The starting design was a 116-residue nanobody, modelled with its CDR2 against helices and a loop of a Streptococcaceae excisionase.

Target sequence: MKENINNFPDVMVNKQELIEKYFPYFKVGTLNKYILNIADNEQFKHVILRPSTRMTMINVRGFYLYLRWCEKRRFK

Starting nanobody, numbered sequentially along the chain: QLQLVESGGGLVQAGGSMRLSCAASGSISNGMSGWHRQAPGKQRELVAAIFLVVTDYDDSVKGRFTISRDNTKNTVYLQMNSLKVEDTAVYYCARYSPPRPGEAYWGQGTQVTVSS

The predicted pose of the binder on its target:
Amino acid sequence: MKENINNFPDVMVNKQELIEKYFPYFKVGTLNKYILNIADNEQFKHVILRPSTRMTMINVRGFYLYLRWCEKRRFK
Amino acid sequence: QLQLVESGGGLVQAGGSMRLSCAASGSISNGMSGWHRQAPGKQRELVAAIFLVVTDYDDSVKGRFTISRDNTKNTVYLQMNSLKVEDTAVYYCARYSPPRPGEAYWGQGTQVTVSS
């Protein structure tokens, strides 16, 4: 089945839902590394929203697009 | 329907290496793929997963196993090094389609037996 951007909607979710619904089988620690990298990236930092020190919200589509961007850079 | 066929299993001595392959009947390039294993009397457990640049591993295999893929061959690999008797299991590859994890496609499995 080909990947479809519509499988990654333009919605904000917490880390638990990101894993359970969109990235099953990845550990939260693994996704946290990418969340931190996104937060430090001027082009993508808007994908991450931190309403408090204990809550992180992630735009699902933005996260997917960041990973696609990383993949394309690796093969240039 | 996407079909997955595992190969590369067999008998190997502890400390040895083996590479498993999972050939898909369709494109895997932008999908989430994984390897699972089930030892006798145990539940099926995740071994490794890959999606775009992201890879992840069970702690028991980290540093010894490497998941990779070749999009031109629609094939996912599991390179297994420093094999232990505890790695003996049937290995299954899987392909997932978020946001519906219940729509996973599974292969029929390949046996890996590690002798001491």
């Amino acid at each position: 089945m080909k990947e479809n951007i519509n499988n990654f909607p333009d919605v904000m979710v917490n880390k638990q839902e990101l894993i359970e619904k969109y990235f099953p089988y990845f550990k939260v620690g693994t996704l946290n590394k990418y969340i931190l990298n996104i937060a430090d990236n001027e082009q993508f930092k808007h994908v991450i929203l931190r309403p408090s020190t204990r809550m992180t919200m992630i735009n699902v589509r933005g996260f997917y697009l960041y990973l696609r961007w990383c993949e394309k850079r690796r093969f240039k | 329907q996407l079909q997955l066929v595992e190969s590369g299993g067999g008998l190997v001595q502890a400390g040895g290496s083996m590479r498993l392959s999972c050939a898909a009947s369709g494109s895997i390039s932008n999908g989430m793929s994984g390897w699972h294993r089930q030892a006798p009397g145990k539940q099926r457990e995740l071994v490794a997963a890959i999606f775009l640049v992201v890879t992840d591993y069970d702690d028991s295999v980290k540093g010894r196993f490497t998941i990779s893929r070749d999009n031109t061959k629609n094939t996912v690999y599991l390179q297994m090094n420093s094999l232990k008797v505890e790695d003996t299991a049937v290995y299954y590859c899987a392909r997932y389609s978020p946001p519906r994890p219940g729509e996973a496609y599974w292969g029929q499995g390949t046996q890996v037996t590690v002798s001491s």

Binder F51 sat among target F8, F23, F26, Y64 and L67, with binder L52, V53 and V54 along the adjoining helices. CDR3 reached target K21, Y22 and Y25, while framework D59 and R69 formed salt bridges with target K27 and E71, respectively. All structures and effects on binding here were computed, not measured.

Binding-wise, the first round's binder mutation, F51H, was predicted to be severely impairing. The phenylalanine had occupied the target's aromatic cluster, and with histidine the nanobody could not be placed reliably. A smaller, more polar ring probably suited that oily patch poorly.

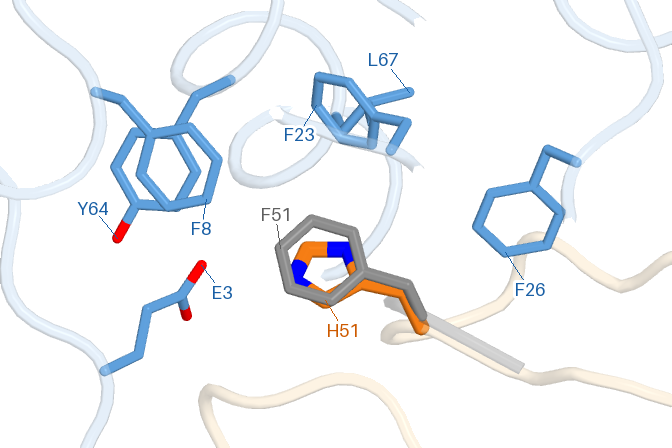
F51H overlaid on the earlier pose near target F8, F23, F26 and Y64, with the old side chain gray, the new one orange and target residues blue. Only one of the repeated predictions is pictured each time, with dashes for its possible hydrogen bonds; only those that persist from model to model count as bonds in the text.

L52E was predicted to leave the nanobody far less able to bind. Leucine had rested against target Y64, L67, R68 and E71, whereas the variant had no dependable binding mode. Glutamate may have cost nonpolar contact while bringing negative charge near target E71.

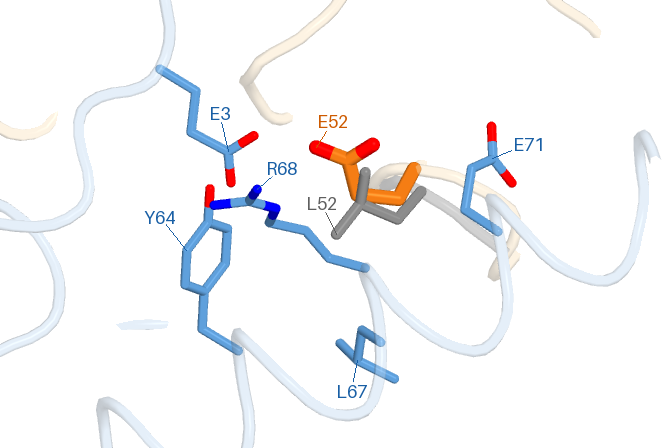
L52E superimposed on the earlier pose, with target Y64, L67, R68 and E71.

The T55I variant showed improved predicted binding and became the best design so far. Both side chains only grazed target F26 and T30. Elsewhere, binder V53 gained a backbone hydrogen bond to target Y34, and binder P99 lost contact with target N7. Any benefit may therefore have come indirectly, through the shape of CDR2.

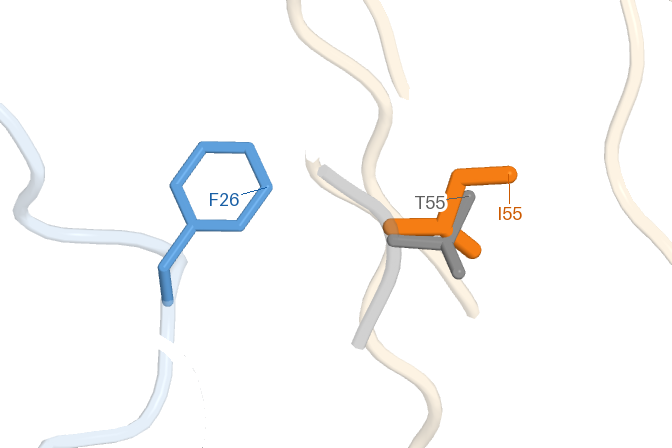
T55I beside target F26.

The binder was next changed by P99G, and predicted binding was enhanced, so this mutation was kept too. Proline had lain against target K21 and Y22; glycine instead made a backbone-to-backbone hydrogen bond with K21, which binder P101 now touched as well. Greater flexibility plausibly let CDR3 settle there, although binder N30 stopped packing against target N4 and binder R69 approached the like-charged target R74.

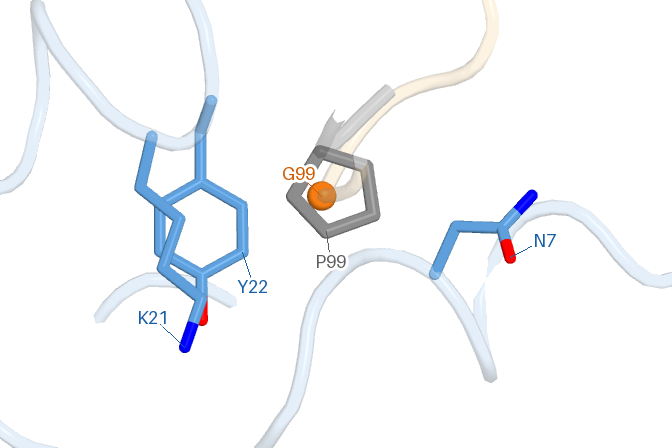
P99G with target N7, K21 and Y22.

When F51D was introduced, the model gave much looser binding. The ring's contacts with the target's aromatic cluster gave way to an uncertain placement. As with histidine, polarity seemed unwelcome here, and burying a charge is especially costly.

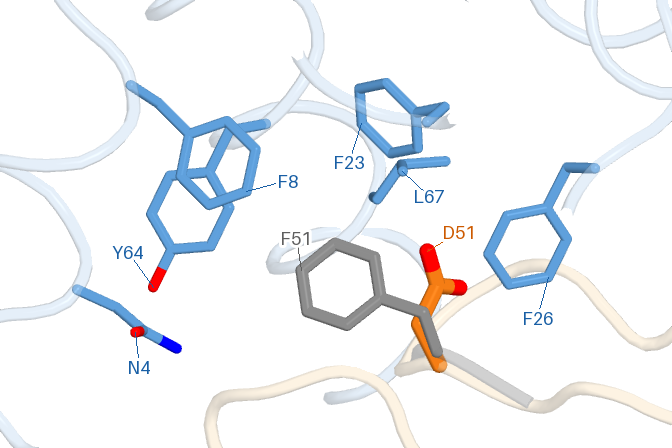
F51D laid over the earlier pose, among target F8, F23, F26, Y64 and L67.

In terms of predicted binding, the Y57T variant was impaired. The backbone hydrogen bond to target K27 survived, binder D56 gained a salt bridge to that lysine, and binder K62 no longer sat close to it. These apparently helpful changes did not explain the decline.

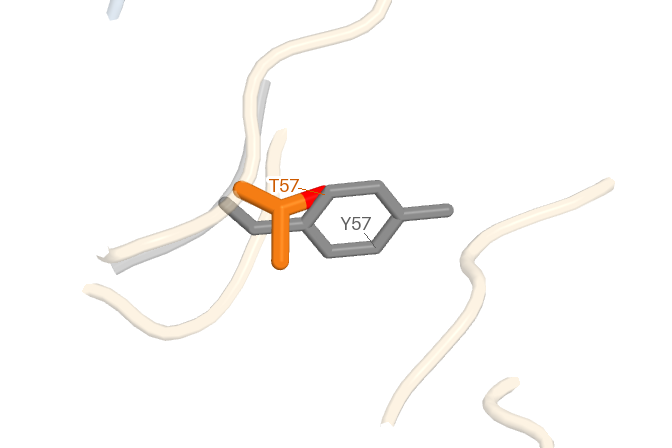
Y57T, with no target residue near enough to draw.

Together, S29K and P98S were expected to leave the binder much less able to hold the target. Binder S29 had only brushed target M1, while P98 had leaned on target F8. The variant yielded no trustworthy arrangement. Losing proline's rigid ring may have mattered, but neither mutation was tried alone.

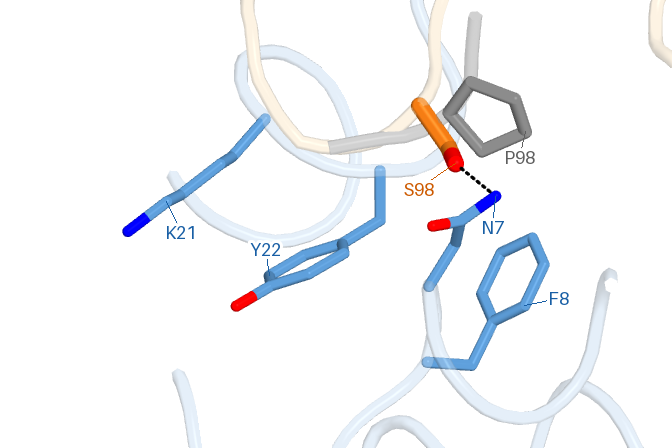
P98S with target N7, F8, K21 and Y22.

The variant carrying F51Y and G99H showed sharply reduced computed binding. Tyrosine kept the aromatic neighbours but lost target L67. Histidine lacked glycine's hydrogen bond to target K21 and scarcely reached N7, and binder P98 came off target F8. Either mutation could have been responsible.

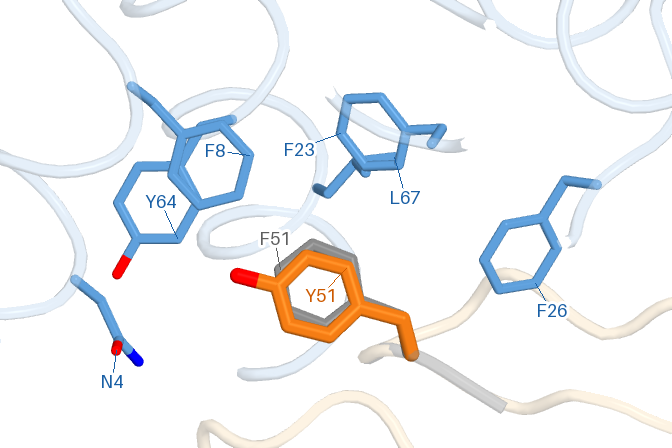
F51Y among target F8, F23, F26, Y64 and L67.

The next round brought D56E and G99D, and a large predicted impairment followed. Binder D56 had fitted against target F26, K27 and T30, hydrogen bonding to T30 and the K27 backbone, while G99 had bonded to target K21. No reliable complex emerged. The longer acid might have overshot its partners, or CDR3 might have needed glycine's freedom.

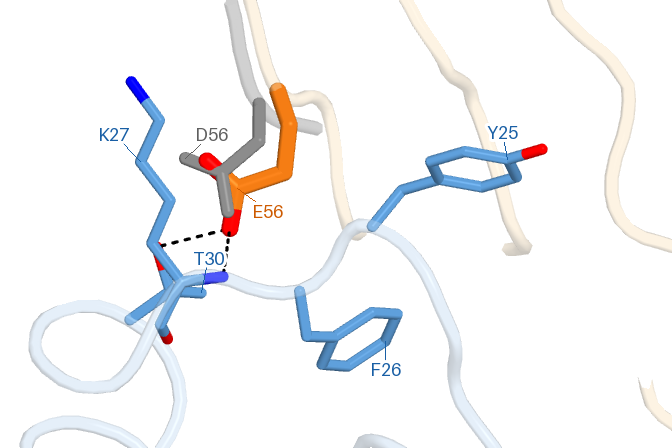
D56E with target Y25, F26, K27 and T30.

Introducing R100D gave looser modelled binding. Arginine had only skimmed target K21, and aspartate made no lasting contact. Binder R69 was no longer near target R74, but binder P101 lost its hold on K21, suggesting that the mutation disturbed the neighbouring part of CDR3.

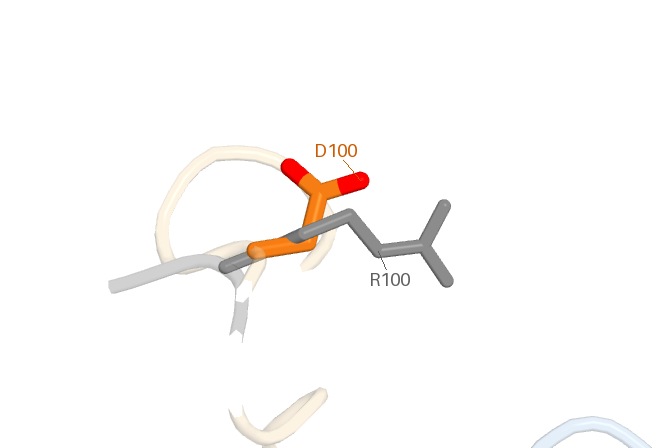
R100D, with no target residue in drawing range.

Binding-wise, Y96R was heavily impaired in the prediction. Tyrosine had packed against target Y25; arginine touched both P24 and Y25, but the nanobody shifted. Binder N30 lost its backbone hydrogen bond to target N4, and P101 left target K21. The pairing of aromatic rings may have helped keep the binder in register.

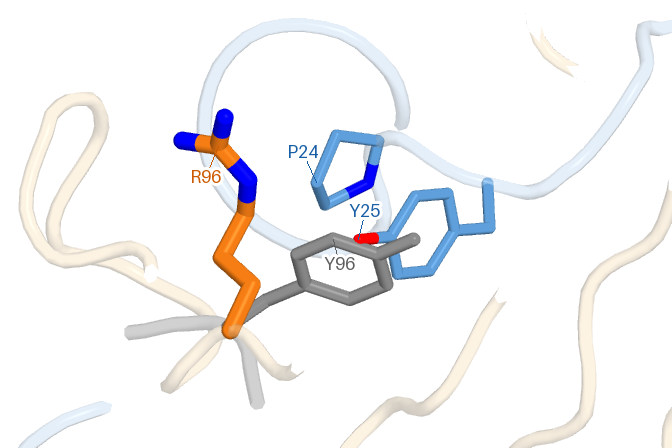
Y96R beside target P24 and Y25.

L52D was computed to leave the design far less able to bind. Leucine's seat on target Y64, L67, R68 and E71 was replaced by no convincing fit. Both acids had now fared alike, consistent with a need for nonpolar bulk here, despite the positive target R68 nearby.

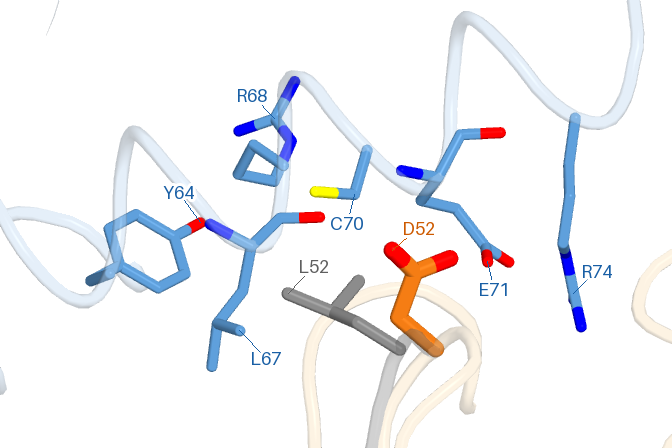
L52D overlaid on the earlier pose, with target Y64, L67, R68 and E71.

The variant with S33M and S97R showed improved predicted binding and became the best design so far. Neither position contacted the target consistently, before or after, although binder N30 regained its packing against target N4. An effect on the binder's own loops was possible, but the contacts gave no basis for crediting either mutation.

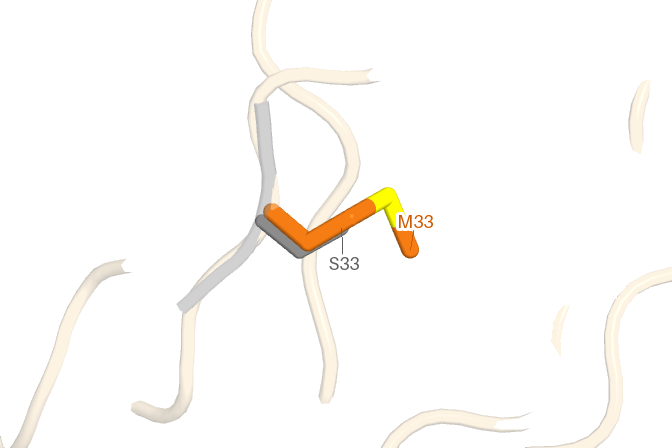
S33M, with no target residue close enough to show.

The binder was then changed by M32W, and predicted binding fell steeply. Methionine had touched target F23 and F26; tryptophan added Y22, P24 and Y25, and binder F51 and R95 gained contacts near the target's N-terminus. However, binder N30 lost target N4 and binder H36 lost target Y25. The bulky ring apparently displaced more useful interactions than it made.

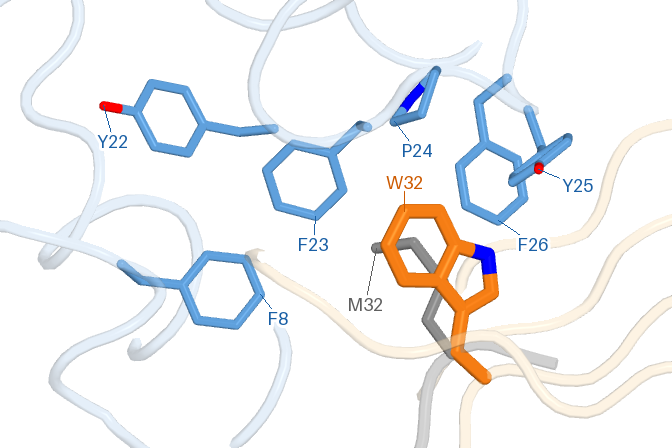
M32W with target Y22, F23, P24, Y25 and F26.

With N30Y and P101Y introduced, much looser binding was predicted. Binder Y30 traded the hydrogen bond and packing at target N4 for contact with E3 and R68, while Y101 only grazed target E20 and K21, where proline had rested on K21. Binder M32 and V54 picked up target P24 and L31, respectively, but F51 lost target L67. Either larger side chain could have unsettled the fit.

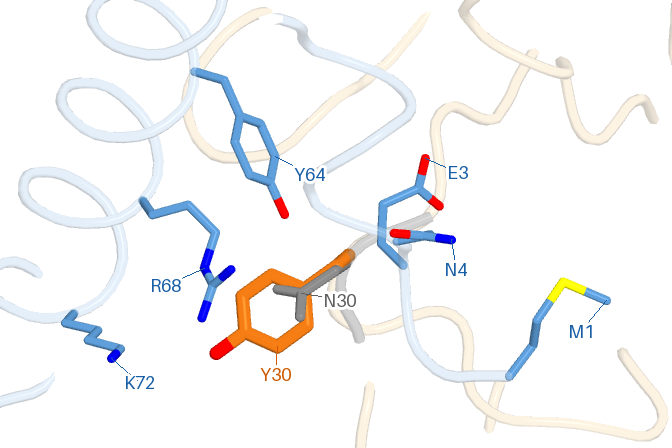
N30Y with target E3, N4, Y64 and R68.

For predicted binding, the combination of Y57E and G99V was greatly impaired. Both positions kept their backbone hydrogen bonds, to target K27 and K21 respectively. Valine added packing against target K21 and Y22, and binder P101 moved from K21 to target P24. The contacts did not account for so large a loss or show which mutation caused it.

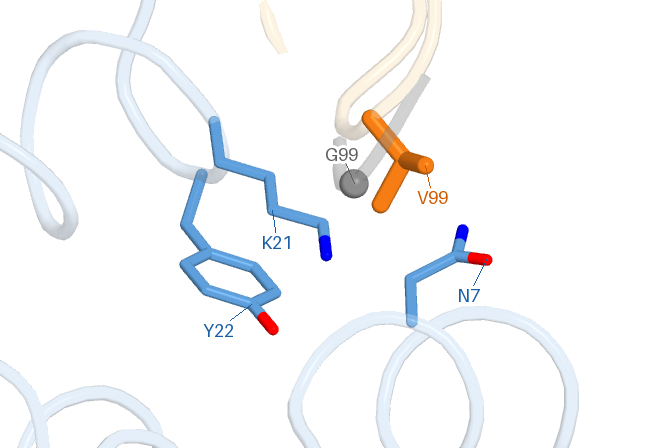
G99V with target N7, K21 and Y22.

The best design overall carried S33M, T55I, S97R and P99G. It ranked far above the start in predicted binding, with a confidently modelled interface.

Final sequence: QLQLVESGGGLVQAGGSMRLSCAASGSISNGMMGWHRQAPGKQRELVAAIFLVVIDYDDSVKGRFTISRDNTKNTVYLQMNSLKVEDTAVYYCARYRPGRPGEAYWGQGTQVTVSS

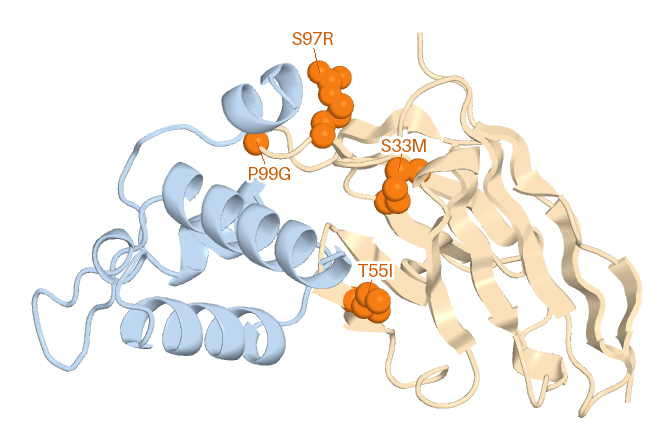
The whole final complex, with the target pale blue, the binder pale orange and side chains that differ from the start as orange spheres.

Against this target, the predictions favored a hydrophobic CDR2: binder F51 in the aromatic cluster, L52 against target Y64 and L67, and V53 and V54 beside target Y34. Around that core they favored an aromatic Y96 on target Y25, methionine over tryptophan at binder position 32, and glycine at 99, whose backbone met target K21. Isoleucine at 55 and the M33 and R97 pair helped with little or no direct contact.

The best design also retained binder N30 and D56 as short hydrogen-bonding residues, and P98 and P101 as compact packing residues, though these were changed only in double mutants. The predictions argued against polar or charged replacements at binder position 51, acids at 52 and arginine at 96, and more moderately against Y57T and R100D. Extra contacts were not favored for their own sake, particularly when they came at the expense of existing ones.